Q: The target is translation initiation factor IF-3: MLSEVNKISKNFAINQEIREKEVRLISSTGEQLGVVSGRDAQRMADEAELDLVMISPNAKPPVCKIMDYGKFIYEQSKKEKEAKKKQKVISVKEIRVSPTIEKHDLEIKAKNAKKFLEAGDKVKITVRFRGREAEHSHVGVKILDSFLAQLEEVCSVEKPAKLEGRNMIMILAPKKA

The starting minibinder is: SLPLIREKVRVRKAYRKEFIKLVQEIVRRGGEGTPNLQRKAEFLFEEMRKTKRQITEEKRKLQ

Structure prediction before any mutation:
Amino acid sequence: MLSEVNKISKNFAINQEIREKEVRLISSTGEQLGVVSGRDAQRMADEAELDLVMISPNAKPPVCKIMDYGKFIYEQSKKEKEAKKKQKVISVKEIRVSPTIEKHDLEIKAKNAKKFLEAGDKVKITVRFRGREAEHSHVGVKILDSFLAQLEEVCSVEKPAKLEGRNMIMILAPKKA
Amino acid sequence: SLPLIREKVRVRKAYRKEFIKLVQEIVRRGGEGTPNLQRKAEFLFEEMRKTKRQITEEKRKLQ
């Protein structure tokens, strides 16, 4: 469920929509001007060529601020759009193989990796060794070289093959077009 | 001149009203709007800034 915090700015009552007899007024610079009539608040906003905006309708009396409302909601919408963009999670798809993988099975795995890379995802390819297989890690290098050869047109190597414990890991990133 | 200043203030006020309606429509559509709405909002935003600069400069000429 998306939280309410990701919504673009709240729709405030502005200008002629504000009919309260008295409001607590905040100036465009943030100065508290005290409680004034709704008419005087609107007049002050008009003289400044700005808007009267009811920012706290449930306060007693309601709180209003003089501001450029169009600029406020526009800049808020741009901030939220940029924040959503920065929160995008980079997807890394993991493909696991054994050091004894047969050629046609490796080709199937490479075909799947190609799809992930074409979709913009990174691929983490892991050769998992069991028991004494780790003593022959050069087999993992050969497998990963064969795997990479099938993907040359769609990827670049972000992290080269490295043995980490009993796993030999290589990370591939999509090729920049 | 004072008549020129009054005209630019009037034009800018119209831009401000239109801009608020446009941005409210973008927000109503989930914050994205269409490419056309986004371009129009950017255009109006820049026109309001330009008009404000012109008003400020014309007022300085009266000093």
């Amino acid at each position: 469920m998306l939280s309410e915090v990701n919504k673009i700015s709240k729709n405030f009552a502005i200008n002629q929509e504000i009919r309260e007899k008295e409001v607590r007024l905040i100036s465009s610079t943030g100065e508290q001007l005290g409680v004034v009539s709704g008419r005087d608040a609107q007049r002050m906003a008009d003289e400044a060529e700005l808007d009267l905006v009811m920012i706290s309708p449930n306060a007693k009396p309601p709180v209003c601020k003089i501001m450029d409302y169009g600029k406020f909601i526009y800049e808020q919408s741009k901030k939220e759009k940029e924040a959503k963009k920065k929160q995008k999670v980079i997807s890394v798809k993991e493909i696991r193989v054994s050091p004894t993988i047969e050629k046609h099975d490796l080709e199937i795995k490479a075909k799947n990796a190609k799809k992930f890379l074409e979709a913009g995802d990174k691929v983490k390819i892991t050769v998992r060794f069991r028991g004494r297989e780790a003593e022959h890690s050069h087999v993992g290098v050969k497998i990963l070289d064969s795997f990479l050869a099938q993907l040359e047109e769609v990827c670049s190597v972000e992290k080269p093959a490295k043995l980490e414990g009993r796993n030999m890991i290589m990370i591939l990133a999509p090729k920049k077009a | 001149s004072l008549p020129l200043i009054r005209e630019k203030v009037r034009v800018r006020k119209a831009y401000r009203k239109e801009f608020i309606k446009l941005v409210q429509e973008i927000v109503r559509r989930g914050g994205e709007g269409t490419p056309n709405l986004q371009r129009k909002a950017e255009f109006l935003f820049e026109e309001m800034r330009k008009t404000k600069r012109q008003i400020t400069e014309e007022k300085r000429k009266l000093q």

A: Every structure and outcome here comes from computed predictions, not measurements.

Q: The first round introduces L22I and F45N into the binder. L22 has no stable target contact, while F45 rests against target K71 and Y74. What happens to binding?

A: Predicted binding increases, and both mutations are carried forward. I22 also makes no lasting contact, and N45 only grazes Y74. A small polar side chain may suit position 45, but this round cannot separate the two mutations.

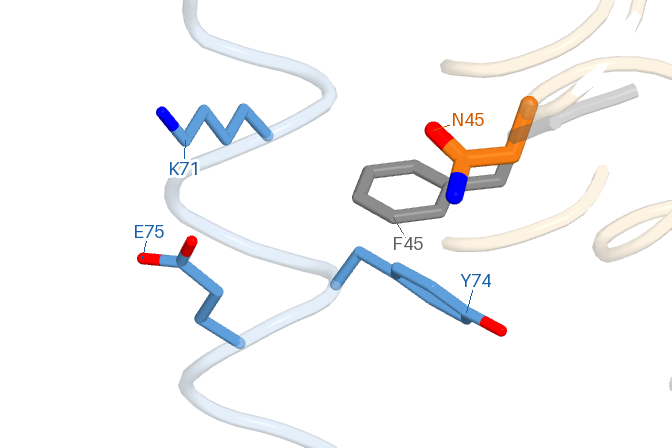
F45N is shown near target K71, Y74 and E75, with the old side chain gray, the new one orange and target residues blue. The close-ups each come from a single predicted structure, whose polar contacts are dashed; a bond that most other predictions lack is treated as absent in the text.

Q: Are V9L, R16H, F19L and G30R favourable together? V9 touches target E49, R16 meets target L50 and forms a salt bridge with D51, F19 lies against target G70 and Y74, and G30's backbone hydrogen-bonds to target K84.

A: No, they are predicted to be highly unfavourable and are dropped. No reliable binding arrangement emerges. Histidine, shorter and mostly uncharged, may fail to replace arginine's salt bridge, though any of the four could contribute.

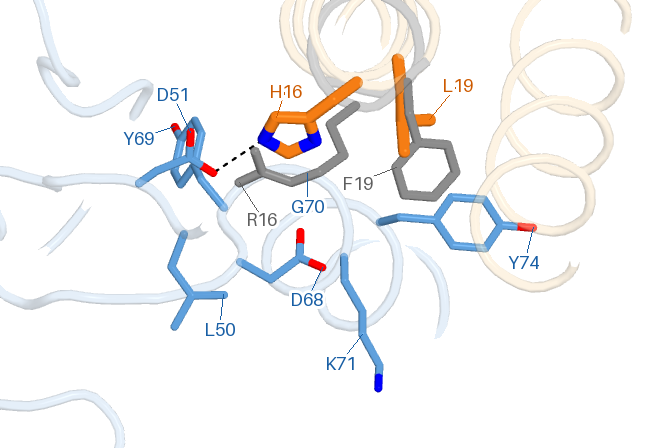
R16H and F19L are shown with target L50, D51, G70 and Y74.

Q: Could V9Y alone, at the contact with target E49, give a tighter hold?

A: No, the modelled hold is much looser, so valine stays. Y9 still touches E49, leaving the loss unexplained by contacts, although the ring may be too bulky here.

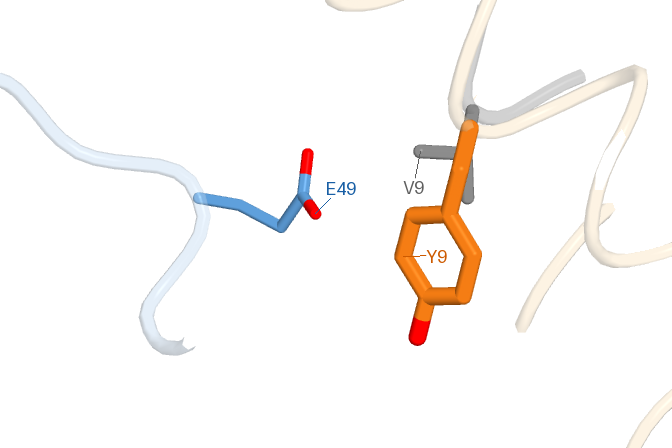
V9Y is shown beside target E49.

Q: What consequence do N45F and R49Q have? N45 grazes target Y74, and binder R49 has no regular partner.

A: Binding is predicted to weaken, and neither is kept. F45 sits against Y74 again, while Q49 makes no stable contact. More contact evidently need not help, though either mutation could be responsible.

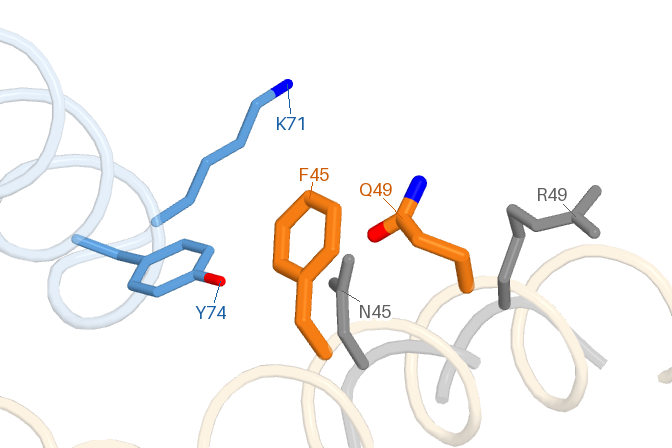
N45F and R49Q are shown with target K71 and Y74.

Q: Binder R12 only brushes target E49. What happens with R12N?

A: Predicted binding stays about level, and R12 remains. N12 has no lasting target contact, which suggests that the light touch contributes little.

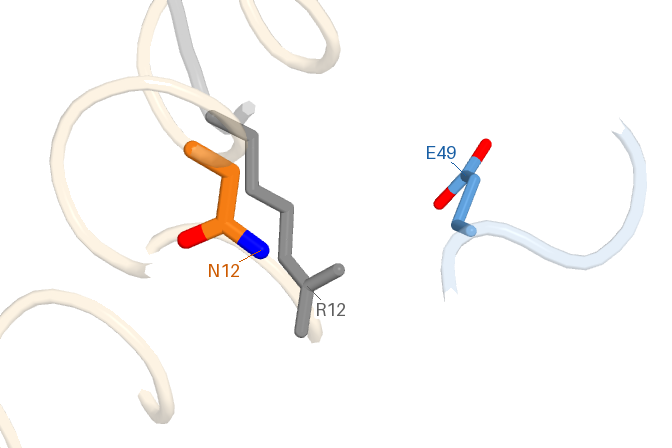
R12N is shown near target E49.

Q: Is combining R12K, R16E, V23L and E42K favourable? R12 brushes target E49, R16 engages target L50 and D51, V23 sits against target I73 and Y74, and E42 grazes that tyrosine.

A: No, the prediction is strongly unfavourable, and the set is discarded. The binder has no dependable placement. Glutamate at 16 would plausibly repel D51, but its effect is not isolated.

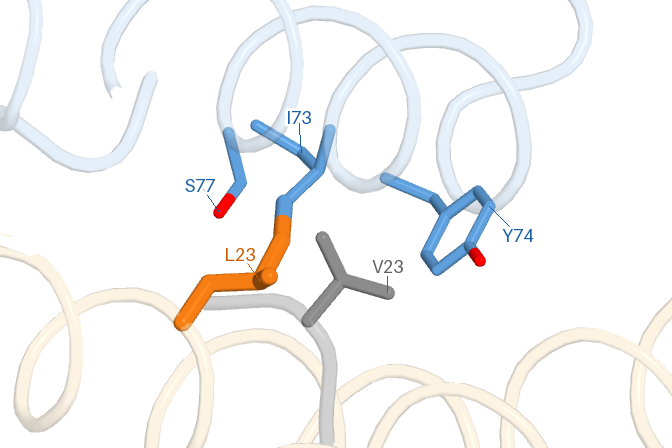
V23L is shown with target I73, Y74 and S77.

Q: Could R16K with E32L tighten the hold? R16 contacts target L50 and D51, while E32, in the binder's loop, skims target K81.

A: No, a far looser hold is predicted, so both are dropped. The bound arrangement is uncertain. Lysine keeps the positive charge, so arginine's reach and hydrogen bonding may matter, unless the loop mutation is to blame.

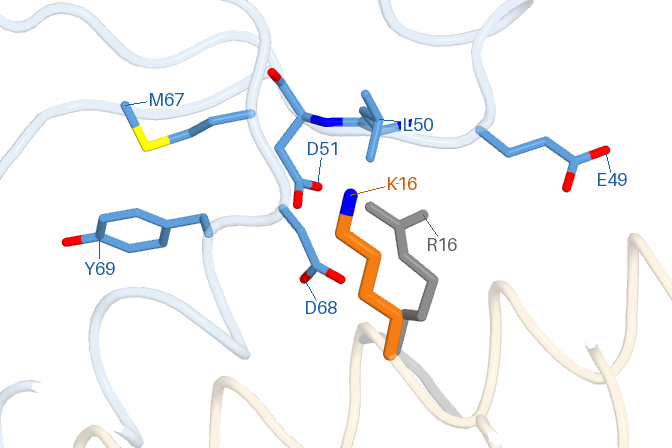
R16K is overlaid on the earlier design's pose, near target E49, L50 and D51.

Q: Q24, in the binder's first helix, lightly touches target Y69 and I73. What does Q24R do to binding?

A: Predicted binding becomes stronger, making this the best design so far. R24 hydrogen-bonds to the backbone of target F12, lies against I14 and forms a salt bridge with E17. Its length and charge probably let it engage a target loop that glutamate does not.

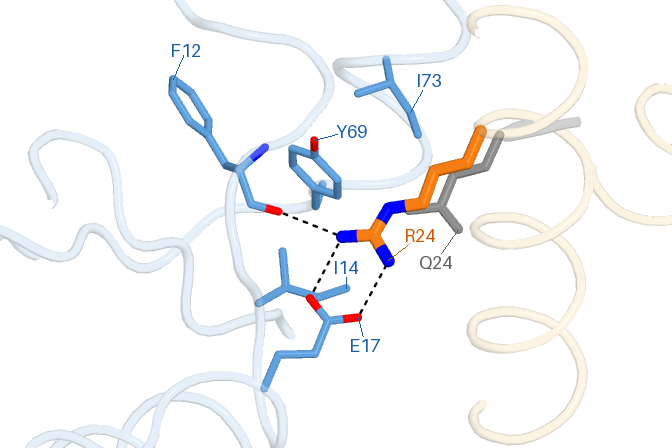
Q24R is shown with target F12, I14, E17, Y69 and I73.

Q: What happens with E42D and R49E in the second helix? E42 grazes target Y74, and R49 lacks a stable contact.

A: Computed binding hardly moves, so neither is retained. D42 hydrogen-bonds to target Y74 and pairs with K78, and the binder's new E49 pairs with target K71. Binder I20 loses its contact with target Y69, possibly offsetting those gains.

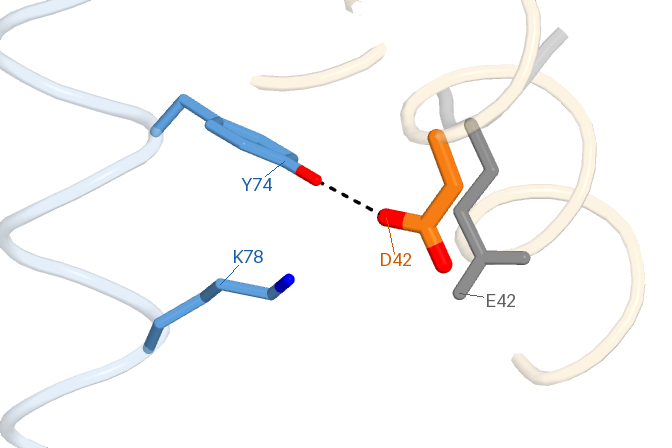
E42D is shown with target Y74 and K78.

Q: Is V9I favourable, where valine meets target E49?

A: It is predicted to be neutral, and V9 stays. Isoleucine keeps the same contact, so this position seems to tolerate a slightly larger branched side chain, unlike tyrosine's ring.

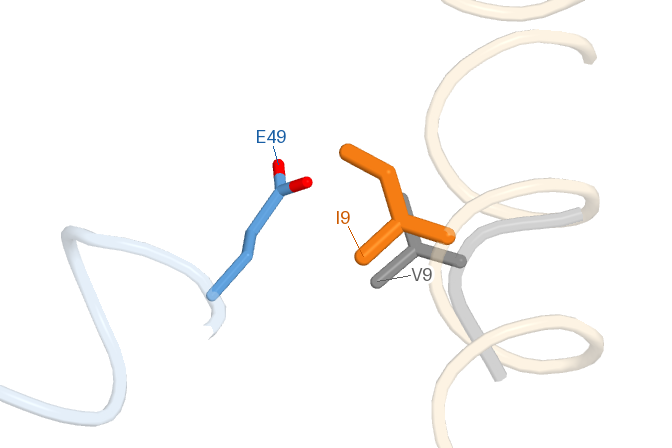
V9I is shown beside target E49.

Q: Could F19M, V23A, R24Y and E42Q give a tighter hold? On the target, F19 touches G70 and Y74, V23 touches I73 and Y74, R24 engages F12, I14 and E17, and E42 brushes Y74.

A: No, the expected hold is looser, and none is kept. The binder shifts: M19 meets target I73 and Y74, A23 meets I8 and I73, Y24 meets V5, and Q42 has no regular partner. Binder I26 and V27 gain contacts while V9 and I20 lose some. Losing arginine's polar bonds may be part of the cost.

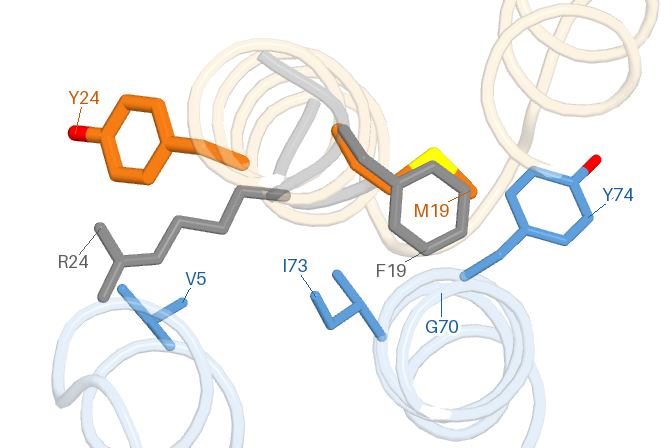
R24Y and F19M are shown near target V5, G70, I73 and Y74, with the old binder overlaid on the new pose.

Q: What consequence does F19L have alone? The phenylalanine lies against target G70 and Y74.

A: Predicted binding becomes much weaker, so F19 stays. L19 touches the same residues. Binder R12 gains a salt bridge with target D68, while R16 loses its hydrogen bond to the backbone of target L50. Leucine may fill the space less well in this particular design, but the contacts do not clearly explain so large a drop.

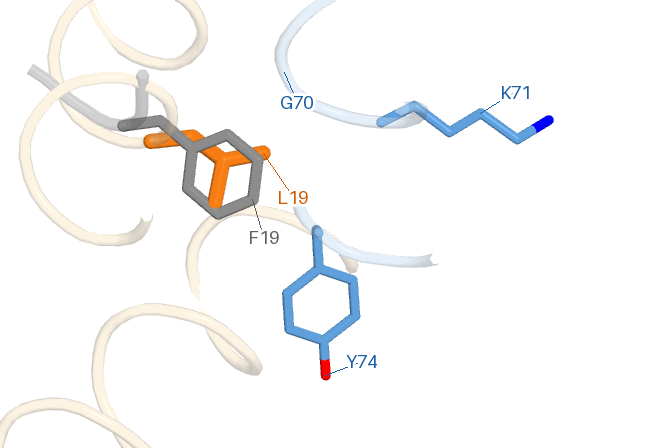
F19L is shown with target G70, K71 and Y74.

Q: Binder Q38 has no lasting contact, and N45 skims target Y74. What happens with Q38E and N45F?

A: Binding is expected to stay much the same, and neither is adopted. E38 forms a salt bridge with target K81, and F45 rests on Y74. A surface salt bridge may add little because water competes for both charges.

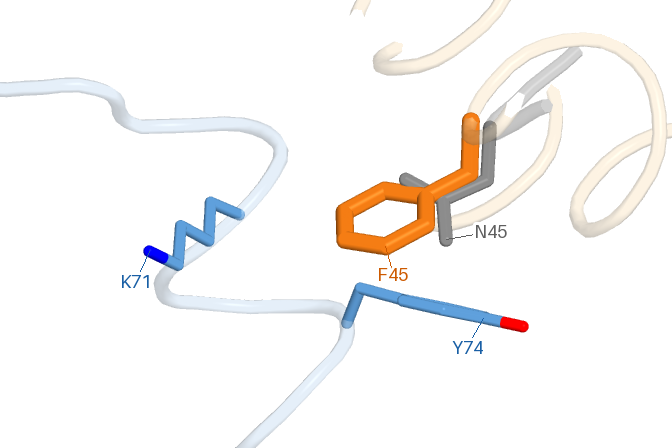
N45F is shown with target K71 and Y74.

Q: Are R12F and R24E favourable? Binder R12 brushes target E49, and R24 engages target F12, I14 and E17.

A: No, they are computed to be very unfavourable and are left behind. No trustworthy complex emerges. Glutamate at 24 would likely repel E17, although R12F may also contribute.

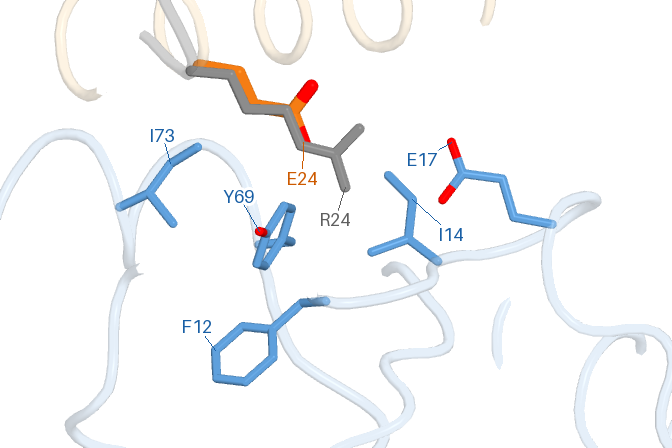
R24E is shown with target F12, I14 and E17.

Q: Could K13H, F19Y, E42M and K59Q tighten the hold? K13 skims target D46, F19 contacts target G70 and Y74, E42 grazes Y74, and K59 forms a salt bridge with target E49.

A: No, the predicted hold is far looser, and all four are dropped. The binder cannot be placed reliably. Burying a hydroxyl near G70 or removing K59's charge could each be costly.

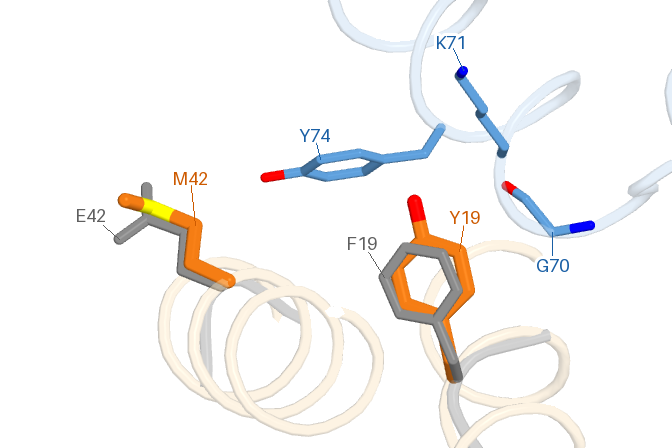
F19Y and E42M are overlaid on the earlier design's pose, near target G70, K71 and Y74.

Q: What follows from V9I, F19L, V27A and E42D? V9 meets target E49, F19 meets target G70 and Y74, and V27 and E42 lightly touch target S77 and Y74, respectively.

A: Modelled binding becomes stronger, and this is now the best design so far. I9 and L19 keep those contacts, A27 has no stable partner, and D42 hydrogen-bonds to Y74. Binder R12 pairs with target D68, while R16 gains packing against target D51 but loses its bond to the L50 backbone. Since F19L alone fares so poorly, its effect apparently depends on the accompanying mutations, and none can take sole credit.

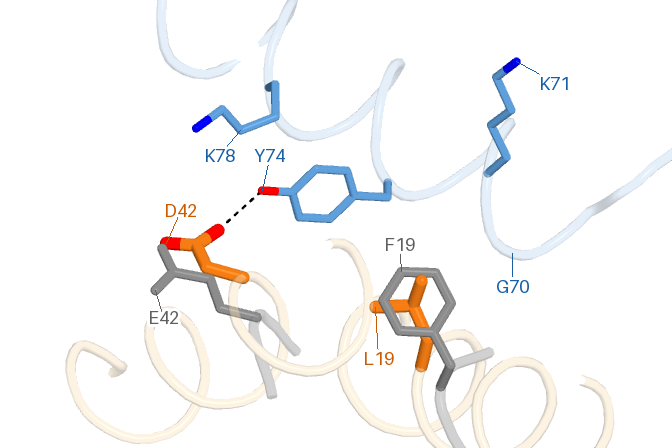
F19L and E42D are shown with target G70, K71, Y74 and K78.

Q: Binder N45 now rests against target Y74. What happens with N45F alone?

A: Predicted binding stays about where it is, so N45 remains. F45 reaches both target K71 and Y74, yet the ring seems to offer no net advantage here.

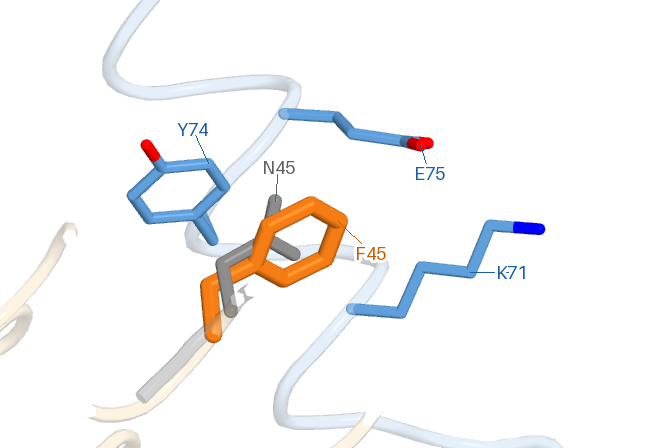
N45F is shown near target K71, Y74 and E75.

Q: Is I20Q favourable? The isoleucine nestles against target I14, Y69 and G70.

A: No, it is predicted to be strongly unfavourable, and I20 stays. Q20 hydrogen-bonds to target N11 and touches I73 as the binder shifts. R16 and M48 gain contacts with target I14 and G70, but I9 leaves target E49, and R16 and R24 lose their hydrogen bonds to the target backbone. A nonpolar side chain at 20 probably anchors the helix.

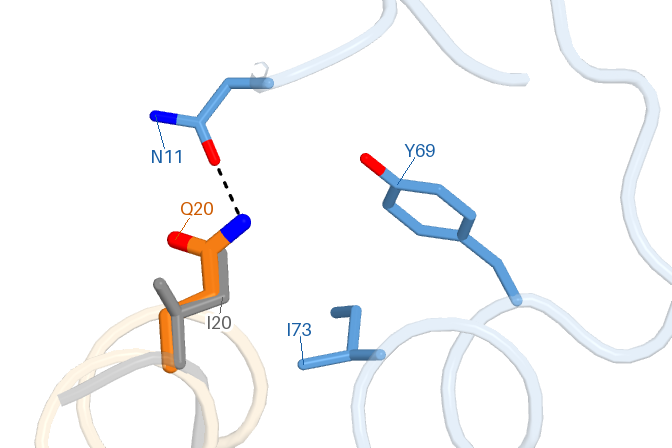
I20Q is shown near target N11, Y69 and I73, with the old binder overlaid on the new pose.

Q: Which design is best overall?

A: The one carrying V9I, F19L, L22I, Q24R, V27A, E42D and F45N, which has a confidently modelled interface and far better predicted binding than the start: SLPLIREKIRVRKAYRKELIKIVREIARRGGEGTPNLQRKADFLNEEMRKTKRQITEEKRKLQ

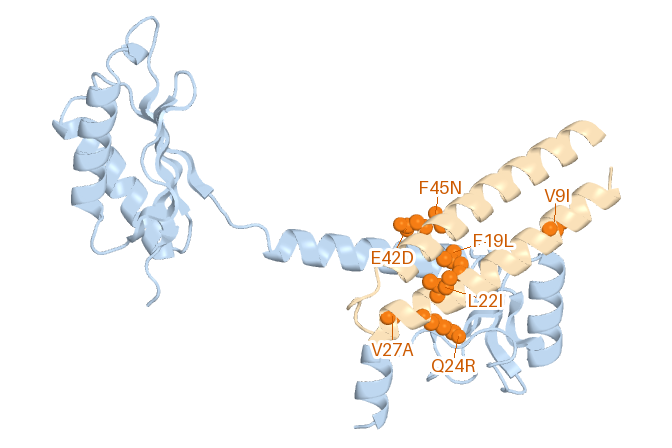
The final complex is shown with the target pale blue, the binder pale orange and side chains that differ from the start as orange spheres.

Q: What does this target want from a binder?

A: The predictions favour a nonpolar core on the binder's first helix: I20 against target I14, Y69 and G70, V23 against I73 and Y74, and residue 19 against G70 and Y74. Phenylalanine serves at 19, while leucine succeeds only alongside other mutations.

Arginines flank that core, with R16 pairing with target D51 and R24 with target E17, each also hydrogen-bonding to the target backbone. Valine or isoleucine suits position 9. On the second helix, the small side chains of A41, D42 and N45 gather around target Y74.

The predictions argue against tyrosine at 9 and glutamine at 20. Replacing R16 or R24 also looks risky, although that evidence comes only from combined mutations. Extra salt bridges to the target's helical lysines, or a ring restored at 45, bring no predicted gain in the designs tried.